# A minibinder against the loops of a DUF2141 protein

A leucine on a target loop is the most distinctive residue of this site: in the starting design, four binder side chains gather around it. The target is a DUF2141 domain-containing protein from Nostocales, and the sequence shown may be just one domain of it. The binder is a helical miniprotein of 83 residues. Every structure and every effect on binding described here is a computer prediction, not a measurement.

Target sequence: MQERSSLPSSNCIDTTSTLTVEIDNLRNYLGKVYVSLFADGKGFPHNAKNAVQVKIVEITDIPLIIKFDRLQPGDYAIALIHDENGDGKLNCNILGIPTEGFGFSQNPPLRIGSPKFQETMFPVSGANTTIRIKVIYLLGG

Starting binder: QANVELSRRMPDYFMGGSAEEFLKALAEMLDEGKIKSRKVLEQLVEALERILELMPDTPEEREARNIARYALRKAKEILREQQ

That leucine is target L95, surrounded by binder L26, I35, V40 and L44. The binder's helix 3 also runs past target I97, L110, L138 and L139, while helix 2 touches I97 and I112. Helix 1 initially reaches across to a further surface that includes target I81 and F104.

Each trial makes one or more substitutions in the template, meaning the best design so far, and is compared with it. Substitutions always refer to the binder.

## The rim and the surface around target I97 and I112

Trial 1 makes K36→E, and the calculation is indifferent to it. The position lies in the loop before helix 3, where neither lysine nor glutamate holds a steady contact with the target. The pose does shift: binder M10 reaches target L95, binder Y13 gains a backbone hydrogen bond with G96 and a contact with P98, and binder E61 leaves R111. The charge reversal probably matters little because it lies outside the interface. The template keeps K36.

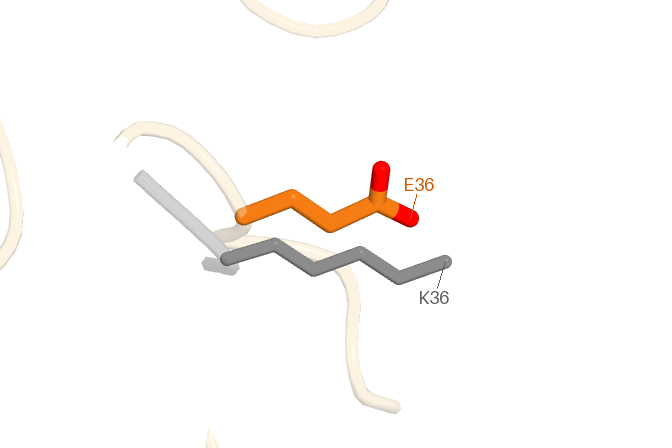
K36→E, with the old side chain in gray and the new one in orange; target residues, blue in the close-ups, are too distant to appear here. Only one of the repeated predictions is pictured each time, with dashes for its possible hydrogen bonds; the text goes by what most predictions agree on, which may be fewer bonds.

In trial 2, A47→W is disfavored by the calculation. The alanine, in helix 3, sits against target I97 and L139. Tryptophan keeps I97 but exchanges L139 for I112 and L138, and the binder moves. Binder Y13 picks up target P98, I112 and L138, while binder I35 loses L95 and E61 loses R111. The surroundings are hydrophobic, so the likely difficulty is size, with the large ring prying helix 3 from its seat. A47 stays.

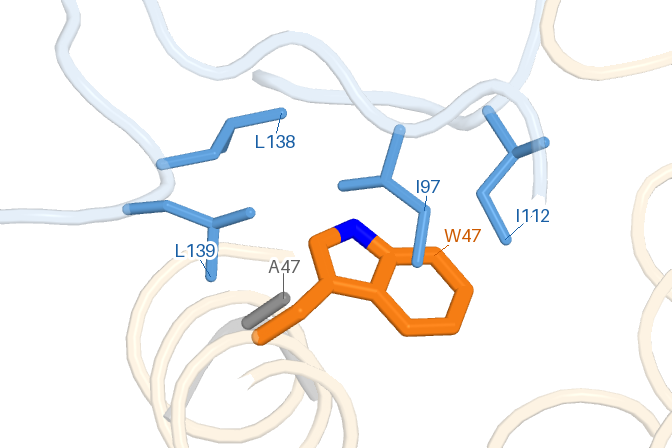
A47→W beside target I97, I112, L138 and L139.

Trial 3 combines M15→R, F22→Y and L26→T, a set that the calculation disfavors. In helix 1, M15 lies on target F102 and F104 and makes a backbone hydrogen bond to S114, whereas arginine only grazes H46 and S114. In helix 2, the ring at 22 goes from resting on I97 to brushing L95 and I97, and threonine at 26 gives up the leucine's contact with L95. Binder F14 also loses P98, although Y13 gains F102. All three positions become more polar and lose packing, which plausibly explains the result without singling out one of them. None is kept.

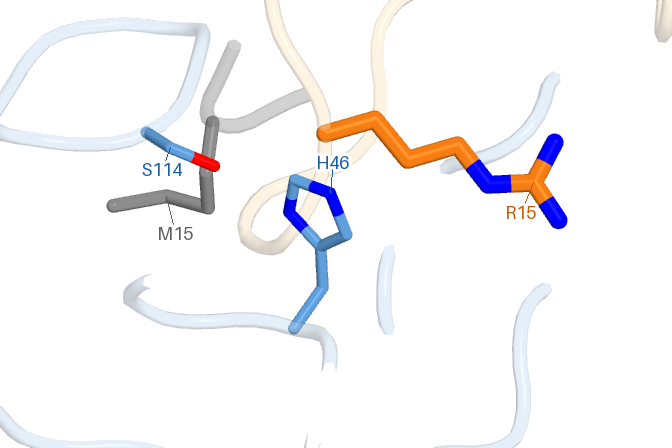
M15→R near target H46 and S114, with the old binder laid onto the new pose.

Trial 4 brings together G16→Y, F22→Y and L23→F, and this set is favored by the calculation. G16, at the end of helix 1, only skims target H46 and S114, and tyrosine is similarly light on I112 and G113. The clearer changes are in helix 2. Y22 trades the phenylalanine's contact with I97 for one with I112 and hydrogen-bonds to the backbone of L95. F23 also settles on I112, where leucine had no steady partner.

The pose shifts too, bringing binder M10 onto target L95, D12 onto C92 and Y13 into a backbone hydrogen bond with G96, while E61 leaves R111. Covering an isoleucine with two rings and satisfying a loop backbone group are reasonable sources of the gain, but no substitution is isolated. F22→Y also belonged to the disfavored set in trial 3, so its value may depend on its neighbors. All three enter the template.

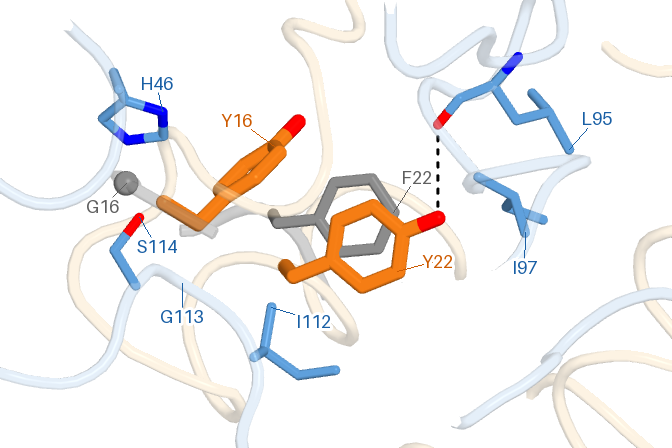
F22→Y and G16→Y among target H46, L95, I97, I112, G113 and S114.

## Helix 3 and the cluster around target L95

Trial 5 tests E46→S, L54→F and P56→G, which the calculation strongly disfavors. E46, in helix 3, lies along target L139 and hydrogen-bonds to the backbone of G140. Serine is too short to do more than graze L138, L139 and G140. Phenylalanine at 54 keeps the leucine's partner, L110. In the following loop, glycine loses the proline's contact with P109 and only brushes L110. Weaker anchoring at two points and a more flexible loop could all contribute, and the template is unchanged.

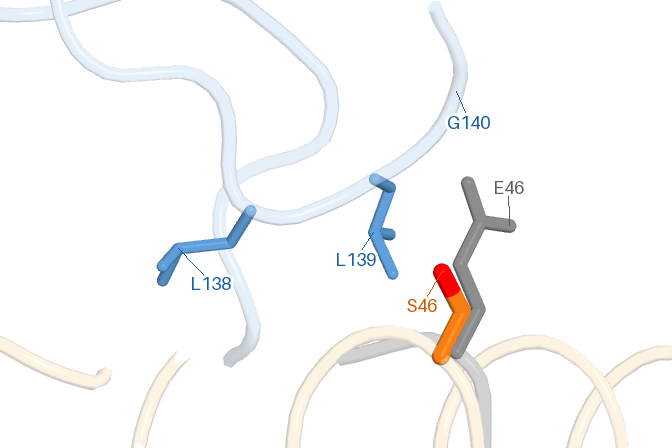
E46→S next to target L138, L139 and G140.

The calculation disfavors I51→V in trial 6. Both side chains project from helix 3 onto target L110 and L138, so the contacts alone do not explain the difference. Valine is one carbon smaller and may fill the space between these leucines less completely. The substitution is dropped.

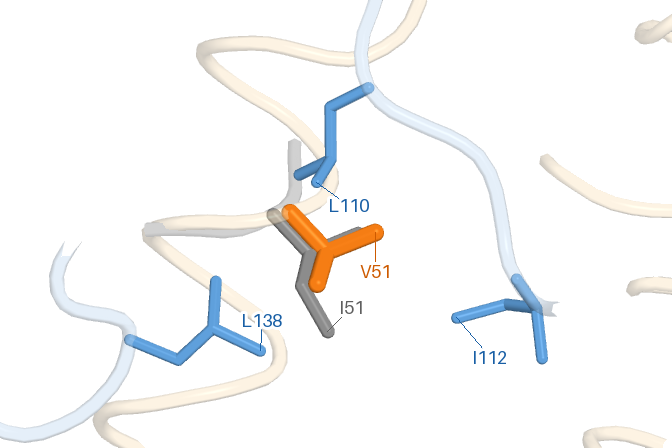
I51→V with target L110, I112 and L138.

Trial 7, L44→Y, is heavily disfavored. L44 is one of the residues enclosing target L95, and tyrosine keeps that contact while adding I97. The extra contact gives no hint of so large a penalty. A possible reason is that a rigid ring with a polar hydroxyl fits poorly in this close, hydrophobic cluster. The template retains leucine.

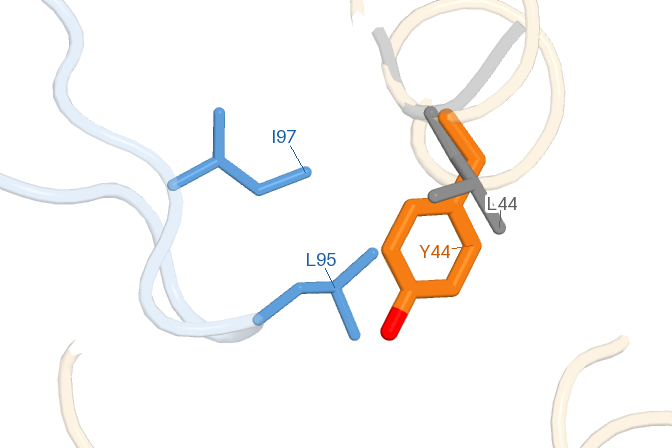
L44→Y against target L95 and I97.

With L26→F in trial 8, the calculation shows no preference. From helix 2, the ring keeps target L95 and reaches I97 as well. Binder Y13 gains F102 and I51 gains I112, but D12 leaves C92, Y13 leaves R111, and Y22 loses its hydrogen bond to the L95 backbone. Gains and losses appear to cancel. This side of the cluster accepts a phenylalanine, but L26 remains in the template.

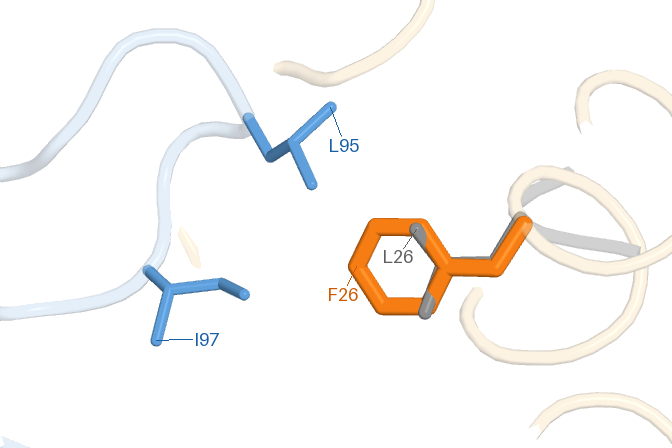
L26→F against target L95 and I97.

## Helix 1 and the target loop from L90 to P98

Trial 9 introduces P11→R, which is favored by the calculation. The proline, in helix 1, makes only glancing contact with target L95 and G96. Arginine extends along C92 and hydrogen-bonds to the backbone of L90. Nearby, binder F14 gains G96, I112 and a backbone hydrogen bond with G113, while D12 releases C92 and Y13 loses P98 and its bond with G96.

Arginine suits such a loop because its long stem can pack while its tip donates hydrogen bonds to backbone carbonyls. Removing proline may also let the helix settle differently. R11 joins the template.

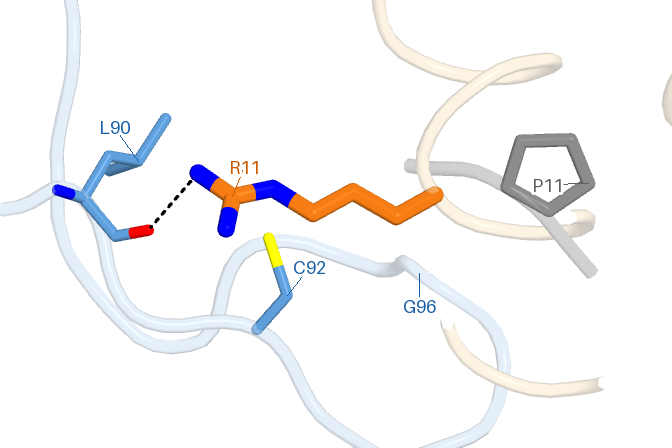
P11→R alongside target L90, C92 and G96.

In trial 10, M10→I, Q43→K and R50→E together are strongly disfavored. The variant has no reliably predicted pose, so only the template's contacts can be described. M10, in helix 1, rests on target L95. In helix 3, Q43 hydrogen-bonds to N93 and touches L139, and R50 hydrogen-bonds to the backbone of Y137 and lies on L138. Glutamate cannot donate hydrogen bonds as arginine does, lysine cannot accept them as glutamine can, and isoleucine has less reach than methionine. Any of these could matter, and all are discarded.

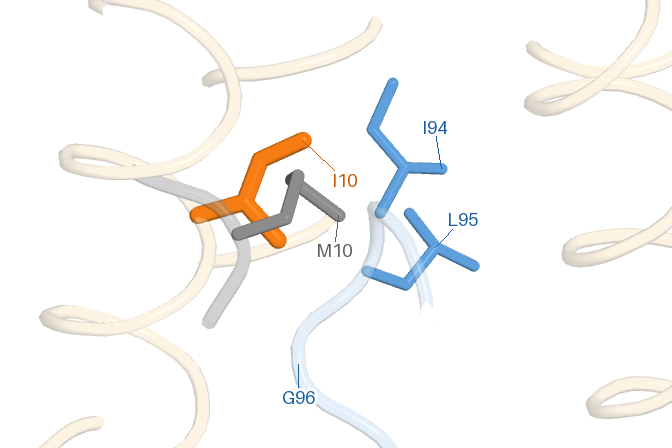
M10→I near target I94, L95 and G96.

Trial 11 applies R11→S, F14→Y and I35→V, and the calculation disfavors them by a wide margin. Serine loses the arginine's hold on target L90 and C92 and merely brushes G96. F14, in helix 1, contacts G96, P98, I112 and L138 and has its backbone bond with G113, whereas tyrosine is left with P98 and a new contact with H46. In the loop before helix 3, valine scarcely reaches L95, which isoleucine packs against. Binder E46 also loses a hydrogen bond to the backbone of G141. The losses are spread too widely to blame one substitution, and the template stands.

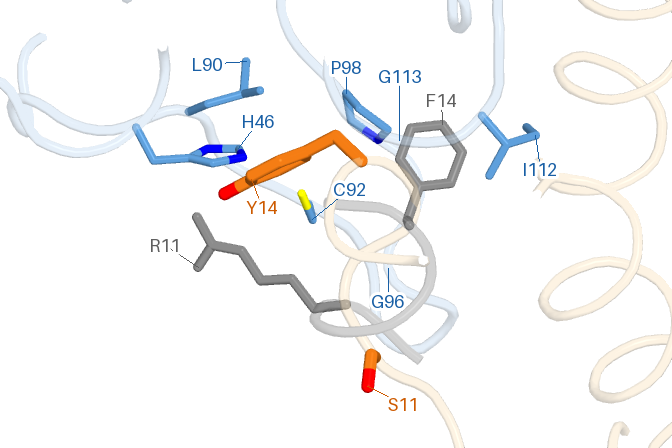
F14→Y and R11→S with target H46, L90, C92, G96, P98, I112 and G113.

## The target L110–L138 patch and the H46 edge

The calculation favors I51→M in trial 12. Methionine keeps the isoleucine's contacts with target L110 and L138 and extends to I97. Alongside the valine result, this suggests that the position rewards reach: a longer, flexible hydrophobic chain can bridge all three target residues. M51 is carried forward.

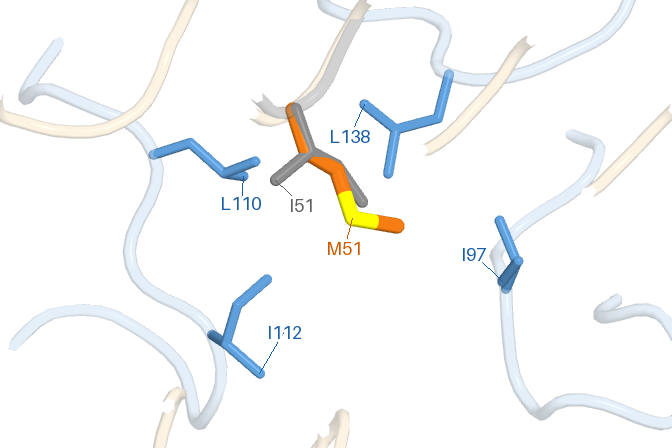
I51→M among target I97, L110, I112 and L138.

Trial 13, M15→F, is neither favored nor disfavored. In the current pose, M15 packs against target H46 and L90, with backbone hydrogen bonds to H46 and S114. Phenylalanine preserves all of this and adds C92 and P98, while binder R11 gains G96. The added contacts bring no predicted benefit, perhaps because methionine already covers the spot adequately. M15 is retained.

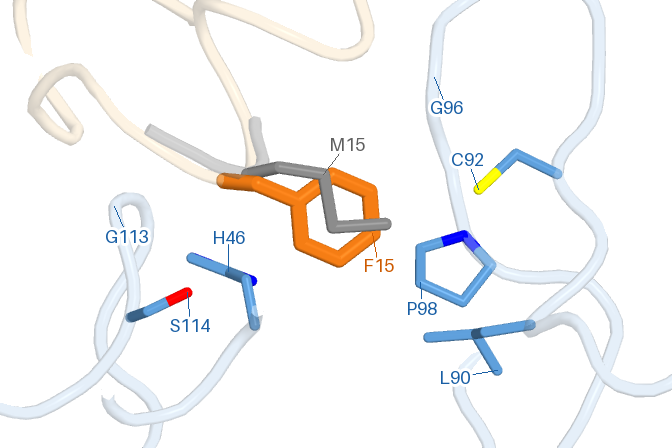
M15→F surrounded by target H46, L90, C92, G96, P98, G113 and S114.

M15→S, in trial 14, is disfavored by the calculation. Serine holds no steady contact, so the backbone hydrogen bonds disappear along with the packing. Neighboring F14 loses target I112, L138 and its bond with G113. Binder L6 gains I94, D12 gains C92 and Y13 bonds to G96, but these do not compensate. A large hydrophobic side chain at 15 seems to hold this end of helix 1 in place, which also fits the phenylalanine result and the weak contacts of arginine in trial 3. The template keeps methionine.

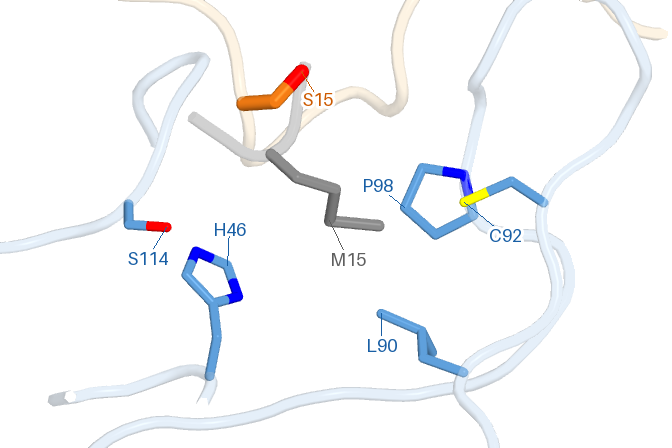
M15→S with target H46, L90, C92, P98 and S114.

Trial 15 makes L6→I, and the calculation rates it about level with the template. L6, early in helix 1, touched several target residues in the starting pose but now has no steady partner. Isoleucine just brushes target I94. A conservative exchange at the fringe would be expected to do little, and it is not adopted.

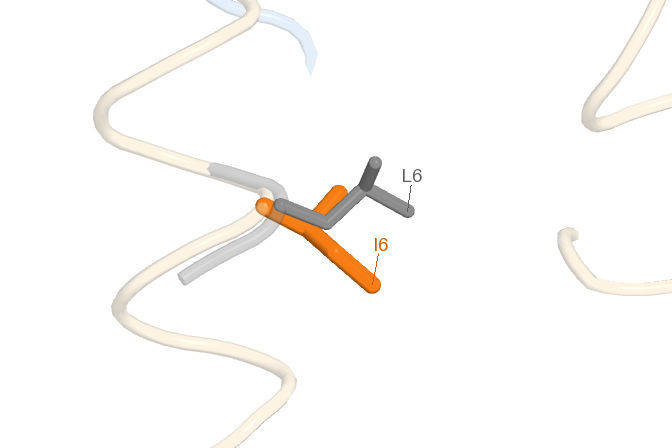
L6→I, with no target residue near enough to be drawn.

Trial 16 combines F14→L, S18→Y and A47→M, which the calculation strongly disfavors. Leucine at 14 only skims target P98, giving up the ring's contacts with I112 and L138 and the backbone bond with G113. In the loop after helix 1, S18 lightly touches I112, and tyrosine finds no steady partner. Methionine at 47 keeps I97 but swaps L139 for L138. Binder M51 then loses I97 and L138, and E61 loses its salt bridge with R111. A smaller residue at 14 and crowding at 47 could both disturb the hydrophobic center, though their effects cannot be separated. None is kept.

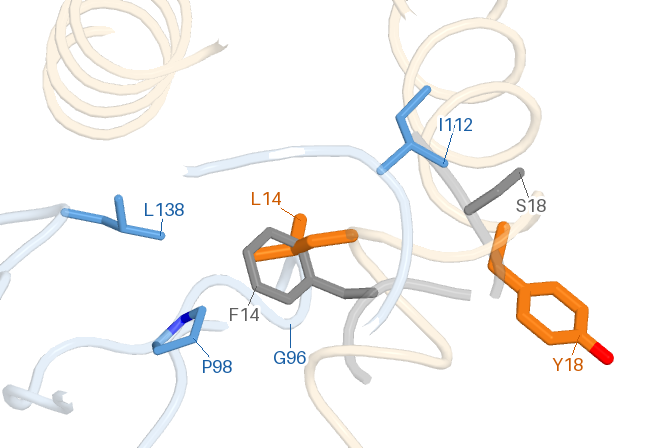
F14→L and S18→Y near target G96, P98, I112 and L138.

## What the target asks of a binder

The best design is the template from trial 12, carrying P11→R, G16→Y, F22→Y, L23→F and I51→M. The calculation favors it over the starting design by a large margin and models its interface with confidence.

Final binder: QANVELSRRMRDYFMYGSAEEYFKALAEMLDEGKIKSRKVLEQLVEALERMLELMPDTPEEREARNIARYALRKAKEILREQQ

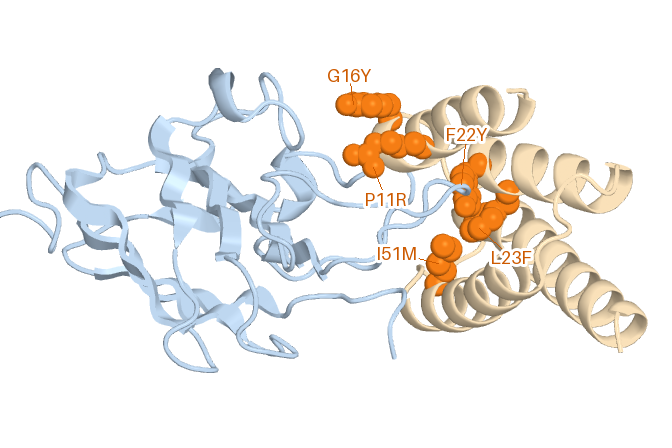
The final complex, with the target in pale blue, the binder in pale orange and the side chains that differ from the start as orange spheres.

The predictions favor a close hydrophobic fit around the target's loop side chains. Target L95 is enclosed by binder M10, L26, I35, V40 and L44, with phenylalanine tolerated at 26 and tyrosine strongly disfavored at 44. Target I112 is covered by A19 and the rings of F14, Y22 and F23. The surface formed by target I97, L110, L138 and L139 prefers a small residue at 47 and a long, flexible hydrophobic one at 51. Position 15 calls for methionine or phenylalanine against target H46 and L90.

The favored polar contacts mostly go to the target's backbone: R11 to L90, Y22 to L95, E46 to G140, and the main chain of F14 to G113. Binder Q43 also bonds to N93, and E61 pairs with R111. The evidence for F14, Y16, Y22, F23, Q43, E46 and R50 comes from grouped substitutions, so their individual importance is less certain.

The calculations argue against bulk at 47, tyrosine at 44, and shorter side chains at 15 or 51, while the exchanges tried at the peripheral positions 6 and 36 make little difference. Extra contacts alone do not make a better design here. The predictions favor side chains that fill a gap or reach a loop backbone while leaving the packing around L95 and I112 intact.